Engineer: The site on this bacterial RelE/ParE family toxin, from a type II toxin-antitoxin system, mixes hydrophobic side chains with glutamates along a helix. How does a nanobody cover the first without burying unpaired charge on the second?

The target is MKFELKFSVEADLQLEELEQSPDKKAVCKALHKALGYMETNLKHPSLNTHLYSRESGKNGEKVFESYAQNKTPGAYRIFWHYGPVAGAIFILSIVPHP

The starting nanobody is EVQVVESGGGLVQPGGSLRLSCAASGFTIPFSRIVVGWYRQAPGNQHERVAIIAADGGTVYPDSVKGRFTISRDNAKNTGYLQMNSLKSEDTAVYYCATYDAYSEIMTDAYWGQGTQVTVSS

The two are predicted to dock like this:
Amino acid sequence: MKFELKFSVEADLQLEELEQSPDKKAVCKALHKALGYMETNLKHPSLNTHLYSRESGKNGEKVFESYAQNKTPGAYRIFWHYGPVAGAIFILSIVPHP
Amino acid sequence: EVQVVESGGGLVQPGGSLRLSCAASGFTIPFSRIVVGWYRQAPGNQHERVAIIAADGGTVYPDSVKGRFTISRDNAKNTGYLQMNSLKSEDTAVYYCATYDAYSEIMTDAYWGQGTQVTVSS
């Protein structure tokens, strides 16, 4: 199933900052690849998706955590939920793994 | 009620500096989740975004101000700042602070201040 990605204000700014950073080109490529999987194959193993119960979406949506550059130190985490629009994934934030 | 109040505008000579403040109050969510942006409008022109600071502290600037303007925030004081250095006559405008929930899809739900005039003139 193909999903349409929507971005929160925070996630949009996080991507824009990364794209403006010359030393983050490899991170940007990994993120675009991960986001592409989320659109076309949300269960792709490289995403390593898990429920993230510590946070909810604006309307109480269950939040999931996926990865870009999974199993790499400094991998980026992608927090997201389904909907609210049918067939959409709402990207909440995109942050480095500590 | 949510209130956003700008301060720090004024008259300055070319090459000078100003620091704008954006004091926010009345939000039902923590200020640490608020995105702060500075916008400007000169007479006859459209609004221009001049700086944004994300809730996580990341910043974005257009080329017209990059290297001269610095946005920052103090979450303990519910305040955003815009440090403007090396000011040019082209920077003359009313400067507006906008604040919004980081998890909003639509940026049109921002809370705006009244604006503060910045005039760069010899």
């Amino acid at each position: 199933m193909k999903f349409e990605l929507k971005f929160s204000v925070e996630a949009d700014l996080q991507l824009e900052e990364l794209e403006q950073s010359p030393d983050k080109k490899a991170v940007c490529k990994a993120l675009h690849k991960a986001l592409g999987y989320m659109e076309t194959n949300l269960k792709h193993p490289s995403l390593n998706t898990h429920l993230y119960s510590r946070e909810s979406g604006k309307n109480g949506e269950k939040v999931f955590e996926s990865y870009a550059q999974n199993k790499t130190p400094g991998a980026y985490r992608i927090f997201w939920h389904y909907g609210p629009v049918a067939g959409a994934i709402f990207i909440l934030s995109i942050v480095p793994h500590p | 009620e949510v209130q956003v109040v700008e301060s720090g505008g004024g008259l300055v000579q070319p090459g000078g500096s100003l620091r704008l403040s954006c004091a926010a109050s009345g939000f039902t969510i923590p200020f640490s989740r608020i995105v702060v942006g500075w916008y400007r409008q000169a007479p006859g022109n459209q609004h221009e975004r001049v700086a944004i600071i994300a809730a996580d502290g990341g910043t974005v600037y257009p080329d017209s101000v990059k290297g001269r303007f610095t946005i920052s925030r103090d979450n303990a004081k519910n305040t955003g700042y815009l440090q403007m250095n090396s000011l040019k006559s082209e920077d003359t405008a009313v400067y507006y602070c906008a604040t919004y929930d980081a998890y909003s899809e639509i940026m049109t739900d921002a809370y705006w201040g009244q604006g503060t005039q910045v005039t760069v003139s010899s």

Analyst: We can compare mutations, bearing in mind that every structure and outcome here is a computed prediction, not a measurement. Numbering runs sequentially along each chain, with no antibody scheme, and mutations always belong to the binder.

Engineer: What does V60A in CDR2 do?

Analyst: It is expected to hurt. V60 rests against target E16 and E17, and alanine probably falls short of them, though this candidate has no reliable pose to inspect.

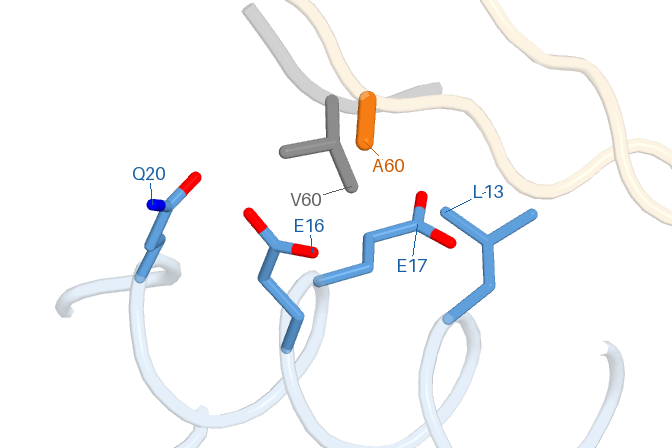
V60A near target L13, E16, E17 and Q20, with the old side chain gray, the new one orange and target residues blue. These views use one predicted model apiece and draw its polar contacts as dashes; the text counts only contacts that most of the models share.

Engineer: And T59R/A102W/E105V, across CDR2 and CDR3?

Analyst: That ranks far lower. In the baseline, T59 grazes target E17, A102 makes backbone hydrogen bonds with target V9 and E10, and E105 lies against target F90. The candidate cannot be placed confidently, and no single mutation can be blamed.

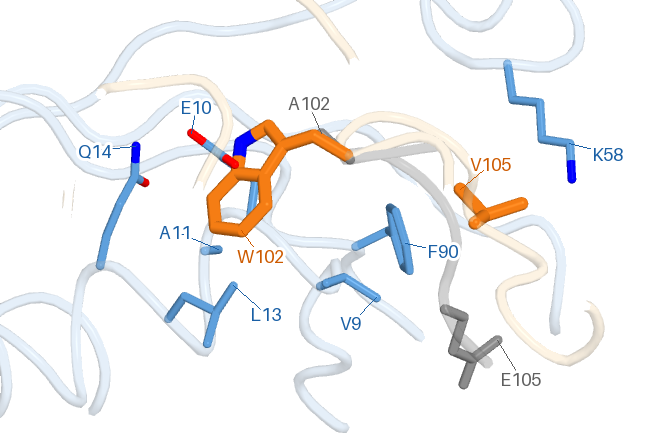
A102W and E105V laid onto the baseline pose, near target V9, E10 and F90.

Engineer: What about V60W?

Analyst: It is predicted to destabilize the complex greatly. The pose is uncertain, but an indole may be too bulky for the spot valine occupies beside target E16 and E17.

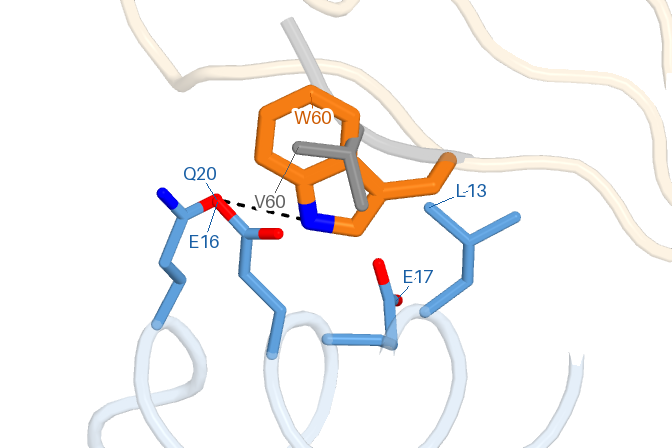
V60W beside target L13, E16, E17 and Q20.

Engineer: How does A102N fare in CDR3?

Analyst: It ranks lower. Alanine sits against target E10 where the two backbones pair, so asparagine may crowd that approach. Without a dependable pose, this remains an inference.

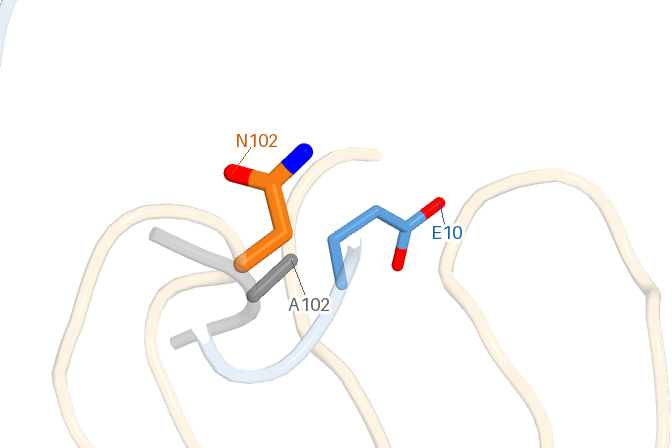
A102N next to target E10.

Engineer: And Y100M, in the same loop?

Analyst: That ranks far higher and becomes the baseline. Both side chains contact target V9, and flexible methionine may fit around it better than a rigid aromatic ring. Binder A102 loses its backbone bond to V9, so the contacts alone do not explain the gain.

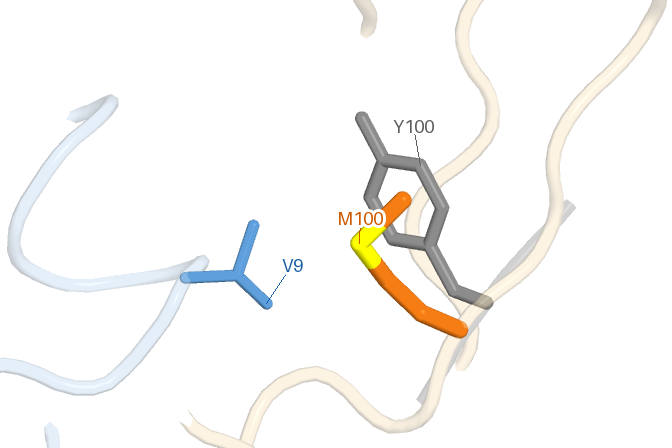
Y100M next to target V9.

Engineer: What does E105V do on its own?

Analyst: It is expected to hurt. Valine still meets target F90, as glutamate does. Perhaps a short, branched side chain suits this strand surface less well than a longer one with a polar tip.

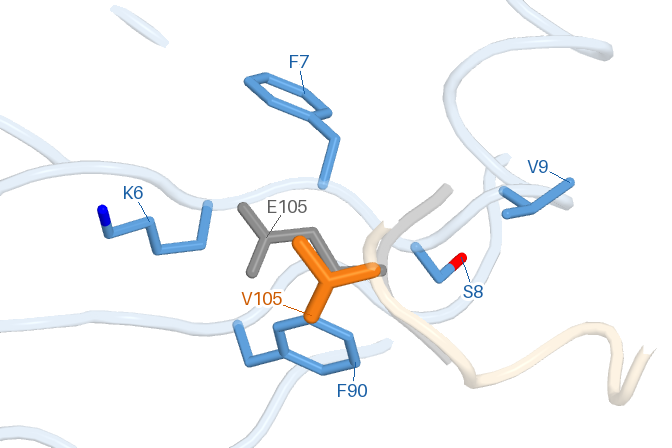
E105V with target K6, F7, S8, V9 and F90.

Engineer: Take R33Q/G58H/D101V, one in each CDR.

Analyst: The set is predicted to be strongly destabilizing. Where glycine only brushes target E17, H58 lies against L13, Q14 and E17 and hydrogen bonds to the L13 backbone. But the pose shifts, binder Y103 loses its hydrogen bond to target E55, and binder positions 33 and 101 lose their faint contact with target K58. New local contacts need not improve the whole interface.

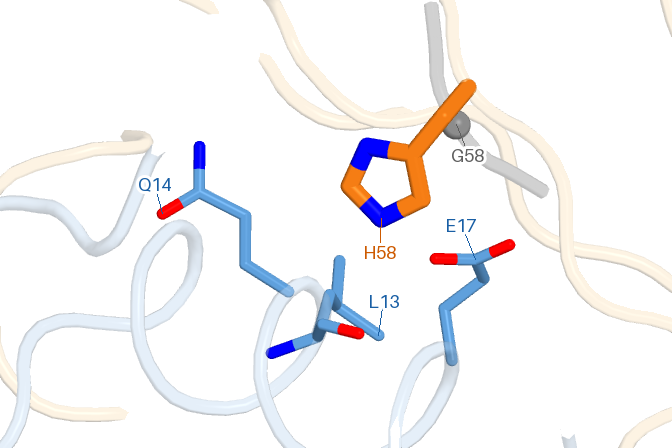
G58H with target L13, Q14 and E17.

Engineer: How about A102S?

Analyst: The ranking holds about level, so alanine stays. Serine keeps the backbone bonds to target S8 and E10 and the packing against E10, while binder Y103 picks up target G57. A small side chain seems sufficient where the backbone supplies the hydrogen bonds.

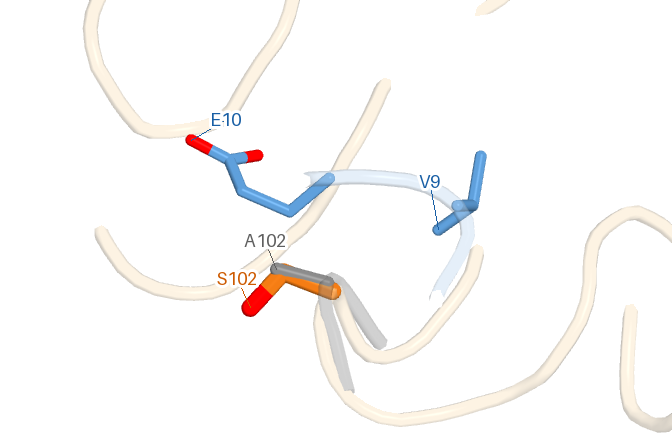
A102S beside target V9 and E10.

Engineer: What happens with M100V/Y103M/I106S, all in CDR3?

Analyst: It is predicted to stabilize the complex and becomes the baseline. V100 stays on target V9, S106 largely withdraws from it, and binder M107 gains contact there. M103 gives up tyrosine's hydrogen bond to target E55 but touches target K58 as well as L92. Binder A102 regains its backbone bond to target V9 and loses the one to S8. A salt bridge forms between binder E105 and target K6, while one between binder D109 and target K58 disappears. The loop seems to resettle, and the credit belongs to the set.

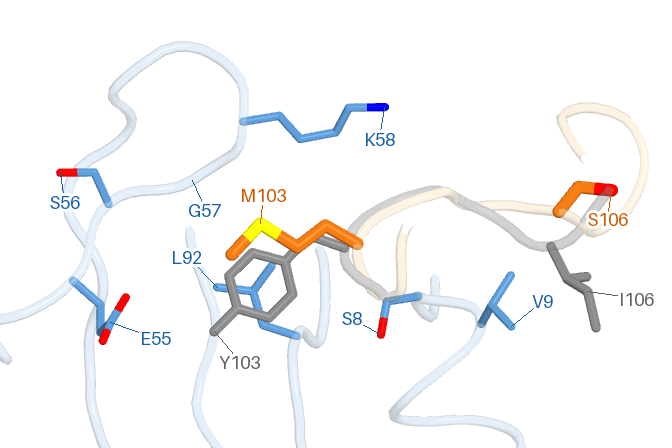
Y103M and I106S near target V9, E55, K58 and L92.

Engineer: And G58T in CDR2?

Analyst: It is expected to help, and it is carried forward. Threonine leans against target E17, which glycine hardly reaches. A compact side chain plausibly fills spare room along the helix.

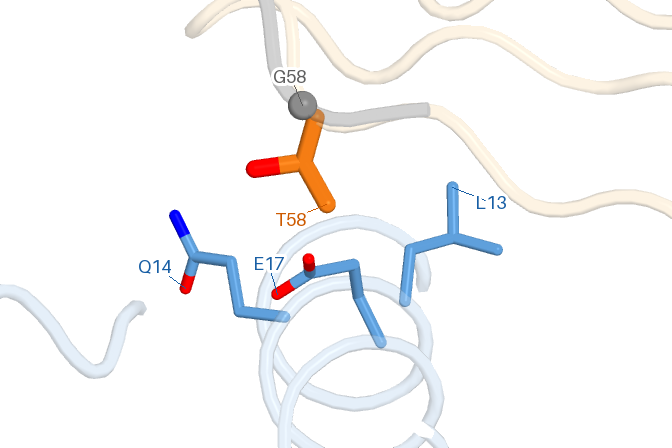
G58T with target L13, Q14 and E17.

Engineer: Where does A54H/T58S/S104Q land?

Analyst: Far lower than the baseline. In CDR2, H54 keeps alanine's contact with target L13 and adds hydrogen bonds to E10 and E17. In CDR3, Q104 keeps the backbone bond to target V9 and adds a hydrogen bond to target K58. However, binder S58 loses its hold on E17, binder V35 leaves V9, and binder D56 loses its bonds to target E10 and Q14. Histidine may crowd its neighbors, but its effect is not isolated.

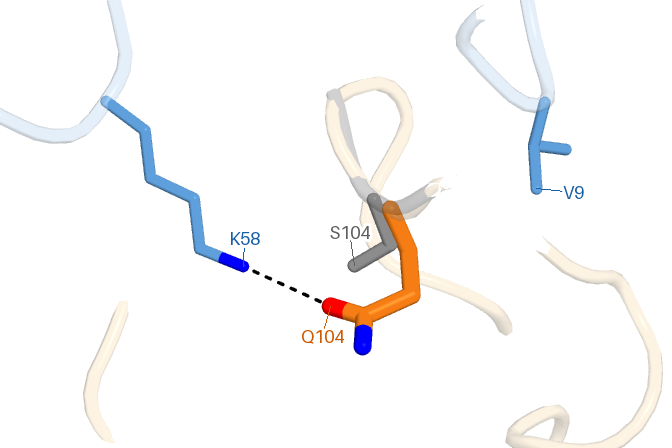
S104Q with target V9 and K58.

Engineer: What about D56G in CDR2?

Analyst: It is predicted to be roughly neutral, so aspartate remains. Glycine keeps the backbone bond to target E10 and removes a negative charge near that glutamate, but gives up the hydrogen bond and packing with target Q14. Those effects may cancel.

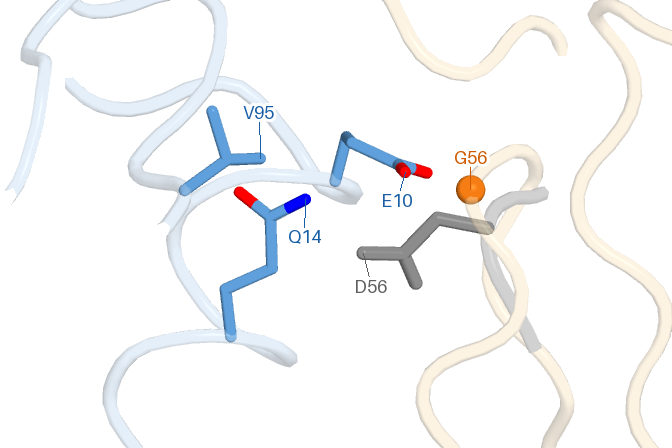
D56G with target E10, Q14 and V95.

Engineer: How does V60W fare on this baseline?

Analyst: It ranks lower here too. Tryptophan hydrogen bonds to target E16 and Q20 and still lies against E16, but loses valine's contact with E17. With alanine also disfavored, the position appears to prefer an intermediate size.

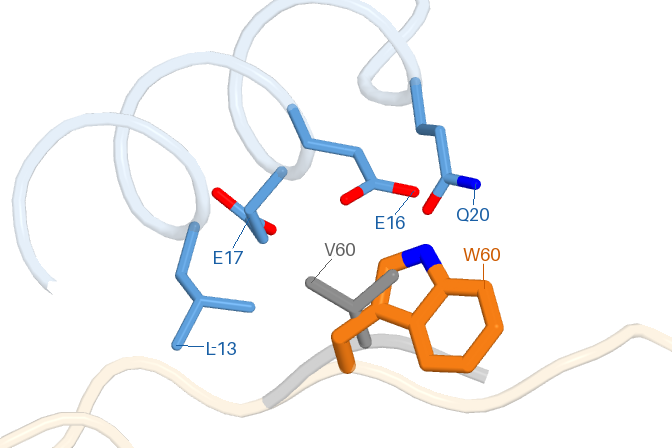
V60W among target L13, E16, E17 and Q20.

Engineer: And R33Q/V100E/M107V, in CDR1 and CDR3?

Analyst: That is expected to hurt badly, and it yields no trustworthy pose. R33 has no lasting target contact, whereas V100 and M107 both cover target V9. Putting a carboxylate against that nonpolar side chain is a plausible cost, though the other mutations may contribute.

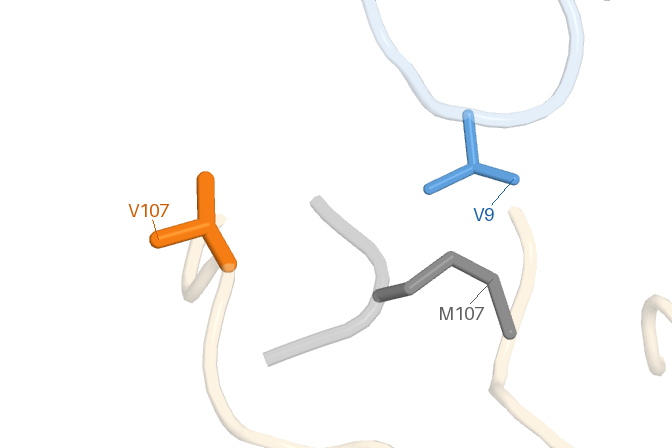
M107V laid onto the baseline pose beside target V9.

Engineer: What of V35I/D56S/T58S, in CDR1 and CDR2?

Analyst: It ranks about the same, and the baseline stands. I35 extends from target V9 to E10 and L13. S56 replaces a like-charge approach to E10 with a hydrogen bond and still bonds to target Q14. S58 and the backbone of binder T59 both bond to target E17. Binder V100 loses V9, however, which might offset these additions.

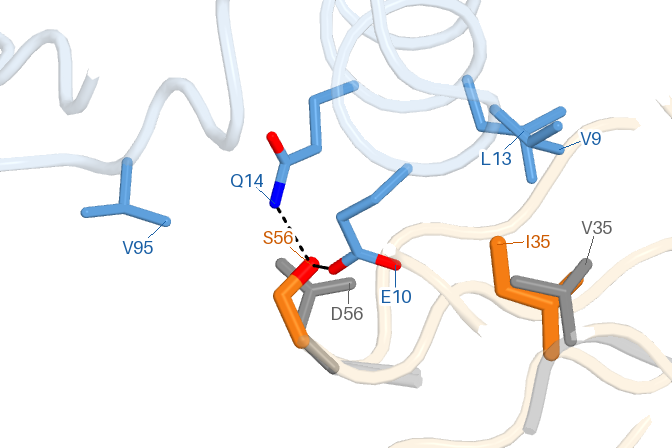
D56S and V35I near target V9, E10, L13 and Q14.

Engineer: And E105Q in CDR3?

Analyst: Little change is predicted, so glutamate stays. Glutamine rests on target F90 just as glutamate does. Taken with E105V, this suggests that length or polarity matters more here than charge.

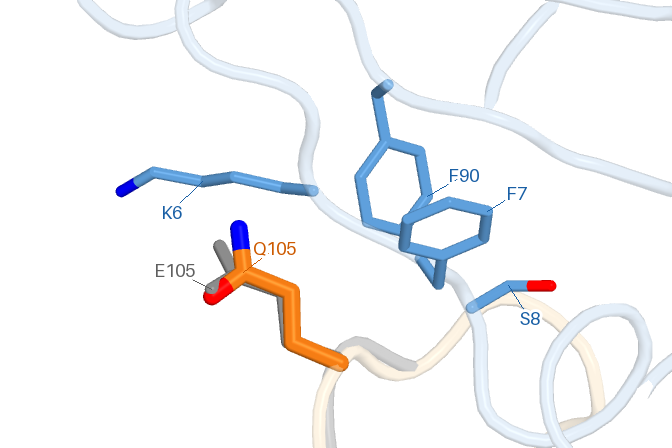
E105Q with target K6, F7, S8 and F90.

Engineer: Which candidate ranks highest overall?

Analyst: The one carrying G58T/Y100V/Y103M/I106S relative to the start. It ranks far higher than the starting nanobody, and its interface is modeled with confidence.

Its sequence is EVQVVESGGGLVQPGGSLRLSCAASGFTIPFSRIVVGWYRQAPGNQHERVAIIAADGTTVYPDSVKGRFTISRDNAKNTGYLQMNSLKSEDTAVYYCATVDAMSESMTDAYWGQGTQVTVSS

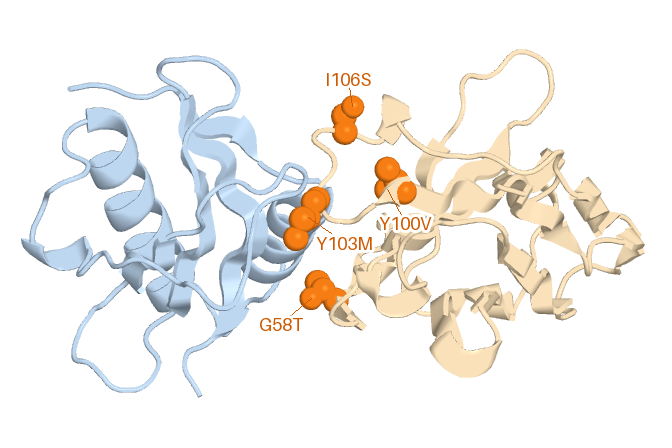
The whole final complex, with the target pale blue, the binder pale orange and side chains that differ from the start as orange spheres.

Engineer: So what does this target want from a binder?

Analyst: The predictions favor nonpolar, nonaromatic cover for target V9, from binder V35, V100 and M107, with binder I52 and A54 against target L13. The backbones of binder A102 and S104 pair with target E10 and V9, and position 102 does best kept small, as alanine or serine.

Along the helix, the models favor compact, branched side chains: binder T58 on target E17, and binder V60 on target E16 and E17. Framework R49 supplies a salt bridge to E16. Toward the strands, binder M103 meets target L92, while glutamate or glutamine at 105 suits target F90.

The predictions disfavor alanine or tryptophan at binder position 60, asparagine at 102 and valine at 105. Less certainly, since these appear only in combinations, they also argue against histidine at 54 or 58, tryptophan at 102 and a negative charge at 100. Overall, they favor close fit and preserved backbone bonds over extra side-chain hydrogen bonds.